Our target was an ArnR1-like winged helix-turn-helix domain-containing protein from unclassified Candidatus Bathyarchaeota, or possibly one domain of it: MREDIPISERVLQTLHNLCATAPDLARRSEELARFLQLDMAEVERILEEYGCEGYVECYTNAEGGKRFYLTGKGIIKVCALFT

We started from this 68-residue minibinder: SNSLGVSKEQFIRILEFTTIALLIATRGRISESTLRYRVAEWVRQPGEIPVSEREIRRIVRRAIRKYQ

Predicted structure:
């Protein structure tokens, strides 16, 4: 599609494509890294930055694993970029 | 919101599209009331474009119809 899409925006797009849009649908950073073929540390840095801007939130399940999902603000952001 | 560069009409389409995606991801195993709650949260979180409860119900019902 677009090879020049910034890596950070590809992270948002991947979250939306995986329907990571609520705490119970949140996805782990290593899963996102596999889909994007990116370093997990870079994906986690990007998720943290989007978290600071309110586009992404973290959910920790009962087993203590960290997962990430798009907020409503994040959903608007990604859909405005790619629709 | 104006800060996000989308009109209310576009926002409603985004909400419907995302609701359909959620229905597909859950194989339709998500209740209408849970869908309404999810959409309401997506509206509230940015907080800049108001969408009424009646509009939310319509978005969810349209999404369910399109999914079926």
């Amino acid at each position: 599609m677009r090879e020049d899409i910034p890596i950070s925006e590809r992270v948002l797009q991947t979250l939306h494509n995986l329907c990571a849009t609520a705490p119970d649908l949140a996805r782990r950073s290593e899963e996102l890294a596999r889909f994007l073929q990116l370093d997990m540390a870079e994906v986690e840095r990007i998720l943290e930055e989007y978290g600071c801007e309110g586009y992404v939130e973290c959910y920790t399940n009962a087993e203590g694993g960290k997962r990430f999902y798009l907020t409503g603000k994040g959903i608007i952001k990604v859909c405005a970029l790619f629709t | 919101s104006n800060s996000l560069g989308v009109s209310k009409e576009q926002f409603i389409r985004i909400l419907e599209f995302t609701t359909i995606a959620l229905l597909i991801a859950t194989r339709g195993r998500i209740s209408e009331s849970t869908l309404r709650y999810r959409v309401a949260e997506w509206v509230r979180q940015p907080g800049e474009i108001p969408v009424s409860e009646r509009e939310i119900r319509r978005i969810v019902r349209r999404a369910i119809r399109k999914y079926q």

The site took in helical target residues, including His16, Asn17, Ile75, Ile76 and Cys79, and a loop carrying Cys19, Thr21 and Ala22. The binder met it with an N-terminal loop and two helices. Structures and outcomes here were all computed, reflecting a model's assessment of each interface rather than any measurement.

## Trial 1: A25K

Ala25, in the binder's first helix, rested against the target's Cys19. When A25K was introduced, what we saw was steady predicted binding, so the starting design stayed. The lysine kept the Cys19 contact but brought its positive charge near the target's Arg27, and apparently offered no net benefit.

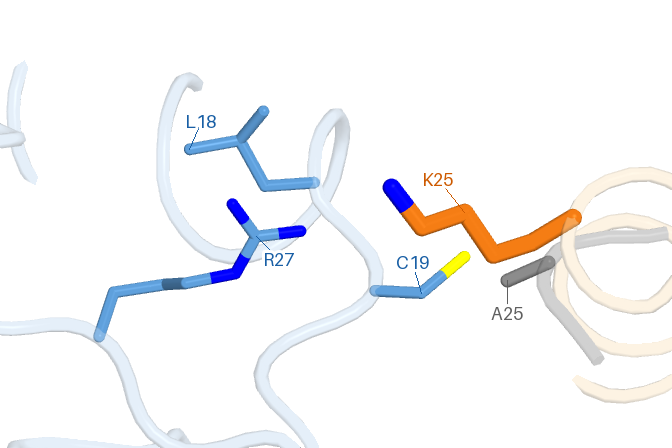
A25K, with the old side chain in gray, the new one in orange, and the target's Leu18, Cys19 and Arg27 in blue. These views use one predicted model apiece and draw its polar contacts as dashes; the description keeps to bonds found in a majority of the models.

## Trial 2: A21R

One helical turn earlier, the binder's Ala21 only grazed the target's Cys19. After A21R, predicted binding improved greatly, and this became the best design so far. The arginine lay against the target's His16 and Asn17 and hydrogen-bonded to Asn17, while the binder's Phe17 gained contact with the target's Cys79. A long side chain with a polar tip probably reached partners that alanine could not.

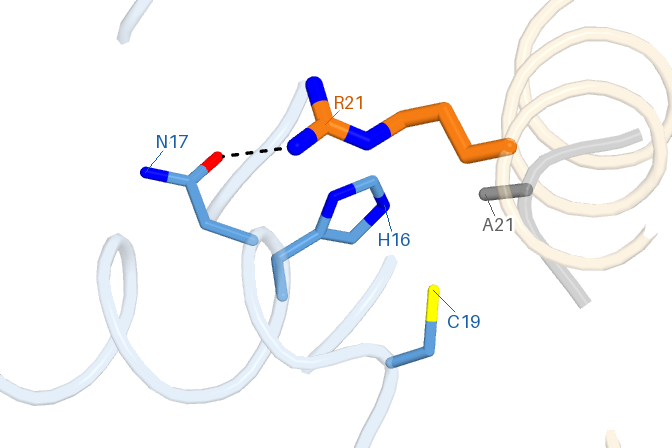
A21R beside the target's His16, Asn17 and Cys19.

## Trial 3: L4R and F17A

Here we had two changes. Leu4, in the binder's loop, touched the target's Ile76, and Phe17, in its first helix, touched the target's His16 and Cys79. Together, L4R and F17A were predicted to strongly disfavor complex formation, and both were dropped. The model could not place the binder reliably. Each change removed hydrophobic surface, but we could not divide the blame between them.

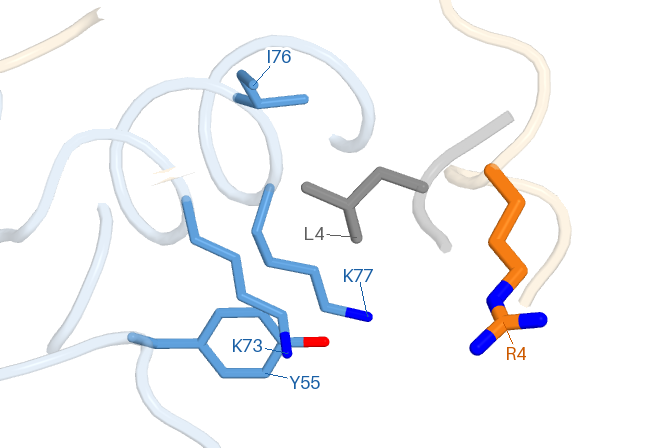
L4R with the target's Tyr55, Lys73, Ile76 and Lys77.

## Trial 4: S3W

Ser3, also in the binder's loop, had no consistent partner on the target. The prediction for S3W: a worse binder, so serine stayed. The tryptophan did reach the target's Tyr55 and Lys73, while the binder's Arg21 stopped leaning on the target's Asn17. Those contacts did not clearly explain the decline.

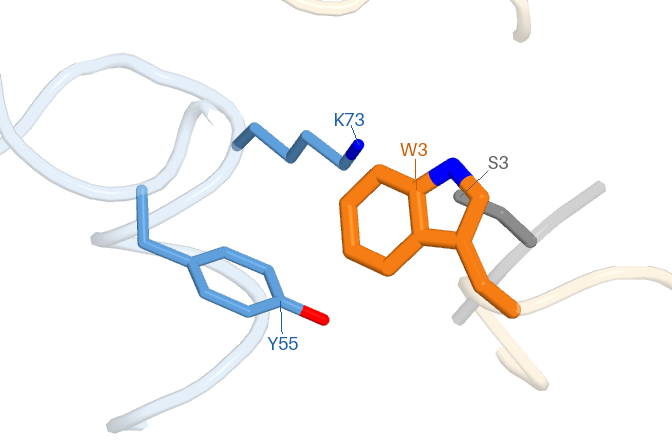
S3W near the target's Tyr55 and Lys73.

## Trial 5: T18V

Thr18, in the binder's first helix, hydrogen-bonded to the target's His16 and sat against both that residue and Ile75. When introduced into this binder, T18V severely impaired predicted binding and was discarded. Valine kept only the Ile75 contact. Elsewhere, the binder's Arg21 let go of the target's Asn17, and its Phe17 left the target's Cys79. Valine is essentially threonine with a methyl in place of the hydroxyl, so the polar group probably mattered.

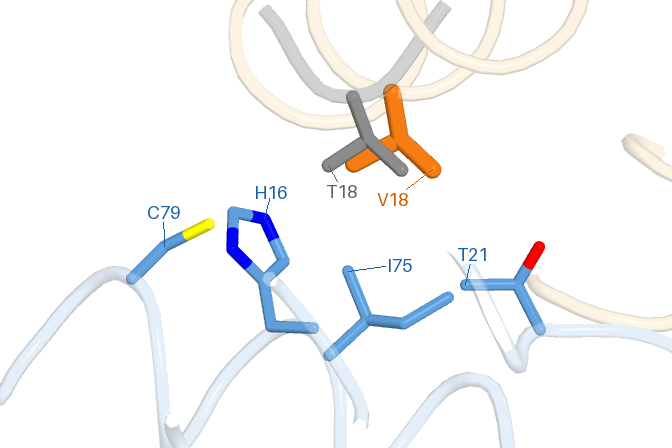
T18V among the target's His16, Thr21, Ile75 and Cys79.

## Trial 6: F11L and T18W

Both changes fell in the binder's first helix, where Phe11 met the target's Ile76 and Thr18 met its His16 and Ile75. For the variant with F11L and T18W, the interface was predicted to bind far worse, and neither change was kept. No dependable arrangement of the complex emerged. Tryptophan may have been too bulky, or leucine may have covered Ile76 less well; this trial could not tell us which.

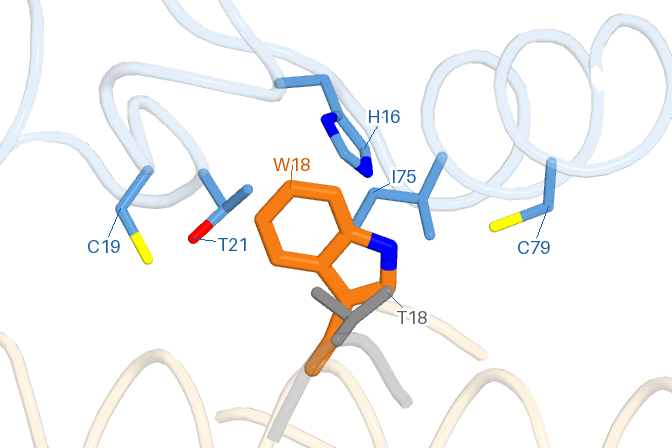
T18W with the target's His16, Cys19, Thr21, Ile75 and Cys79.

## Trial 7: F17L

The binder's Phe17, which lay against the target's His16 and Cys79, now changed on its own. With F17L, what we saw was much looser predicted binding, and phenylalanine stayed. The binder's position was too uncertain for us to read new contacts. Since leucine is also hydrophobic, the ring's size or flat shape likely counted.

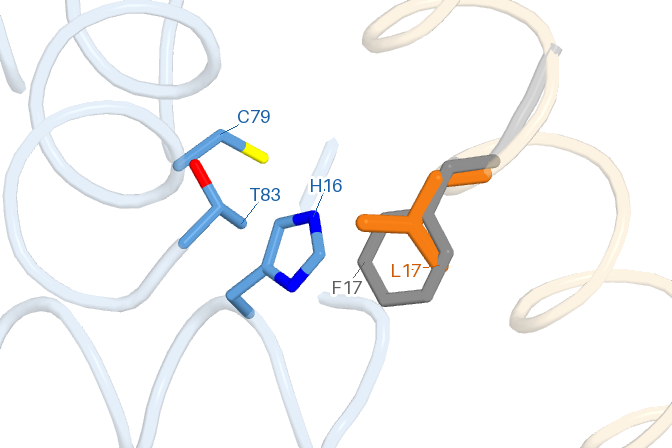
F17L beside the target's His16, Cys79 and Thr83.

## Trial 8: F17T

Next, threonine replaced that same binder ring beside the target's His16 and Cys79. Modelled binding after F17T deteriorated sharply, and the change was set aside. Again the model found no trustworthy placement. A small polar residue had failed as an aliphatic one had, consistent with a need for a broad aromatic face.

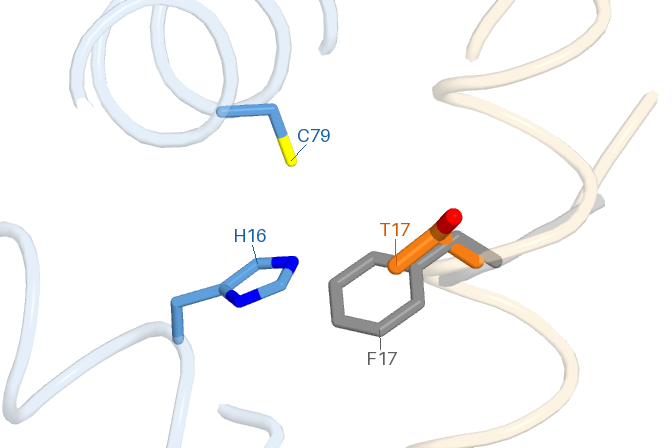
F17T with the target's His16 and Cys79.

## Trial 9: R38I

Over in the binder's second helix, Arg38 touched the target's Ala22 and formed a salt bridge with its Asp24. R38I was predicted to heavily disfavor complex formation, so arginine remained. Isoleucine made no lasting contact with the target, and the binder's Pro46 lost touch with the target's Ile76. A short nonpolar side chain presumably lacked the reach or the charge to engage the target's loop.

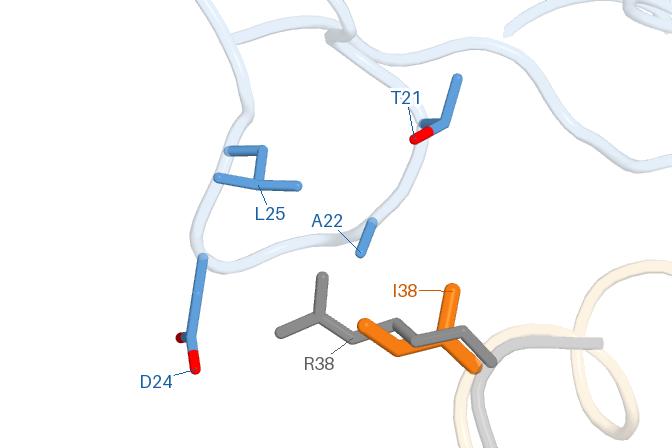
R38I near the target's Thr21, Ala22, Asp24 and Leu25.

## Trial 10: T18H

That brought us back to the binder's Thr18 and its target partners, His16 and Ile75. The computed verdict on T18H: a far worse binder, and it was not kept. The complex was too uncertain to interpret. Histidine can form hydrogen bonds, so polarity alone seemed insufficient, and its ring may have been too large.

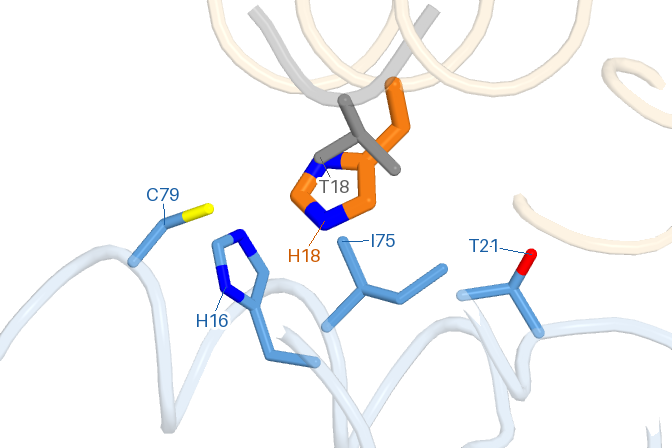
T18H among the target's His16, Thr21, Ile75 and Cys79.

## Trial 11: W42D

Trp42, in the binder's second helix, lay across the target's Thr21, Gly72 and Ile75 and hydrogen-bonded to the Thr21 backbone. Once introduced, W42D greatly impaired predicted binding and was rejected. The model could not settle on how the two proteins met. Aspartate has neither tryptophan's wide nonpolar surface nor its ring NH donor, which probably explained the loss.

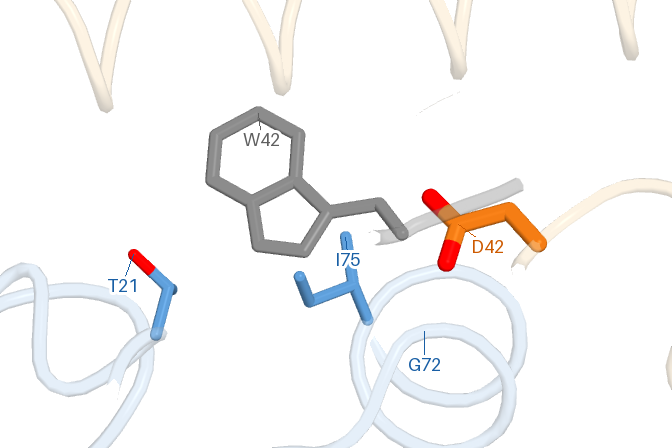
W42D with the target's Thr21, Gly72 and Ile75.

## Trial 12: T18F

Phenylalanine then replaced the binder's Thr18, next to the target's His16 and Ile75. For the T18F variant, the modelled interface bound far worse, so threonine stayed. We had no reliable structure to inspect, but a bulky ring with no polar group plausibly offered neither the fit nor the hydrogen bond.

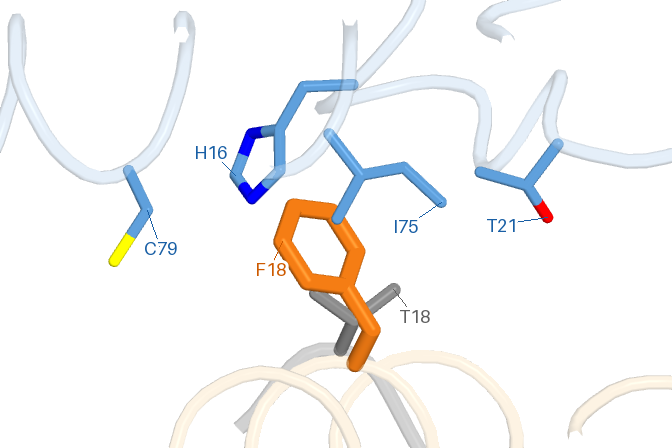
T18F beside the target's His16, Thr21, Ile75 and Cys79.

## Trial 13: A25K and P46V

The binder's Ala25 touched the target's Cys19, and its Pro46, in the second helix, touched the target's Gly72, Lys73 and Ile76. When A25K and P46V went in together, what we saw was tighter predicted binding, and both joined A21R in the best design so far.

Each new residue kept its predecessor's partners. Lys25 again sat near the target's Arg27, and the binder's Arg21 no longer rested against the target's Asn17, so the contacts did not explain the gain. Valine may have suited the helix by restoring the backbone NH that proline lacks. A25K alone had made little difference, but that was before A21R, and P46V was never tried alone, so the credit stayed with the pair.

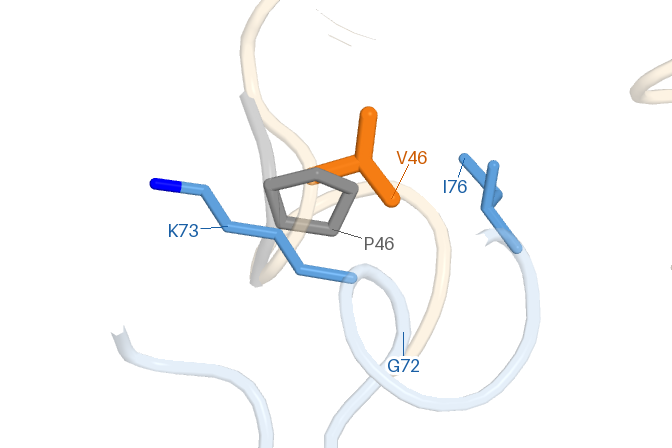
P46V with the target's Gly72, Lys73 and Ile76.

## Trial 14: T26K

Thr26, in the binder's first helix, had no regular contact with the target. Predicted binding after T26K remained comparable, and the change was not carried forward. The lysine just brushed the target's Leu25, and the binder's Arg21 picked up contact with the target's His16. Position 26 probably lay too near the edge to matter much.

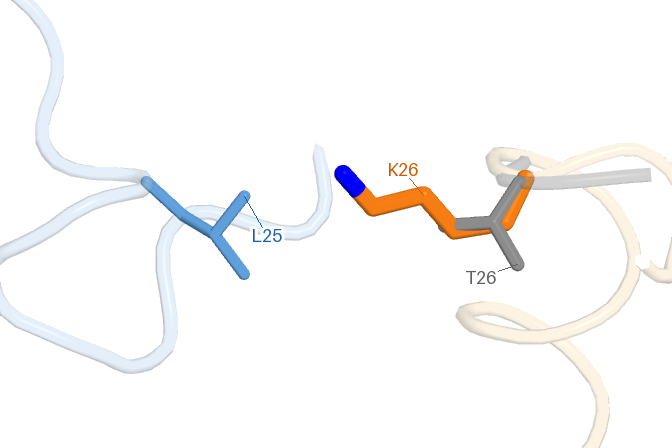
T26K near the target's Leu25.

## Trial 15: T18N

At this point, the binder's Thr18 hydrogen-bonded to the target's His16 and touched its Ile75. T18N, by the model's estimate, favored complex formation, and this became the best design so far.

Asparagine kept the hydrogen bond but gave up Ile75. The binder's Arg21 settled against His16 and hydrogen-bonded to its backbone, and the binder's Lys25 reached the target's Leu25. Meanwhile, the binder's Ile14 and Phe17 lost the target's Ile75 and His16, respectively, and its Arg38 lost the salt bridge to the target's Asp24. A compact amide may have satisfied His16 while letting neighboring residues adjust.

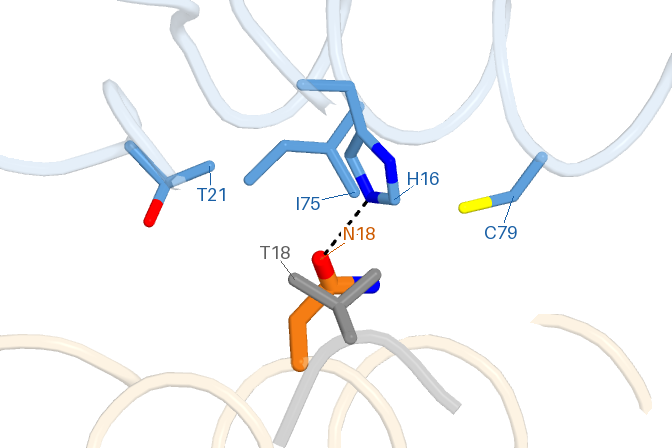
T18N among the target's His16, Thr21, Ile75 and Cys79.

## Trial 16: N18H

The binder's new Asn18, hydrogen-bonded to the target's His16, then became histidine. The prediction for N18H: a much worse binder, so asparagine stayed. Histidine kept that bond and added close contact with the target's His16 and Ile75, but the binder's Phe17 came away from the target's Cys79. The larger ring may have disturbed the surrounding fit.

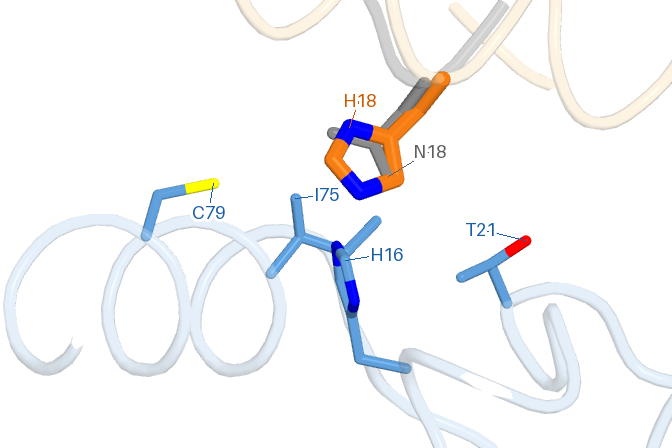
N18H with the target's His16, Thr21, Ile75 and Cys79.

## Taking stock

The best design overall came from trial 15 and carried T18N, A21R, A25K and P46V. Its interface was modelled with confidence, and it was predicted to bind far better than the starting design.

Its sequence was: SNSLGVSKEQFIRILEFNTIRLLIKTRGRISESTLRYRVAEWVRQVGEIPVSEREIRRIVRRAIRKYQ

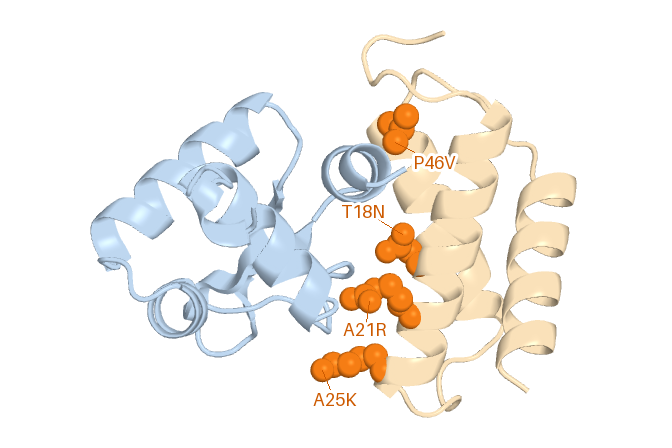
The whole final complex, with the target in pale blue, the binder in pale orange, and side chains that differ from the start as orange spheres.

So what did this target want? Around its His16, the predictions favored a compact hydrogen-bonding residue at binder position 18, with asparagine ahead of threonine, and a long arginine at 21. They favored phenylalanine at 17 against the target's Cys79, tryptophan at 42 across its Thr21, Gly72 and Ile75, and arginine at 38 along its Ala22 and Pro23, even though the salt bridge did not last. Lysine at 25 and valine at 46 were favored as a pair. The binder's Leu4, Val6 and Phe11 gave the target's Ile76 hydrophobic cover, though none was tested alone.

The predictions argued against valine or a ring at binder position 18, smaller replacements for Phe17, Arg38 or Trp42, and tryptophan at position 3. They favored side chains matched to their spot in both size and polarity, and extra contact alone was no guarantee of a gain.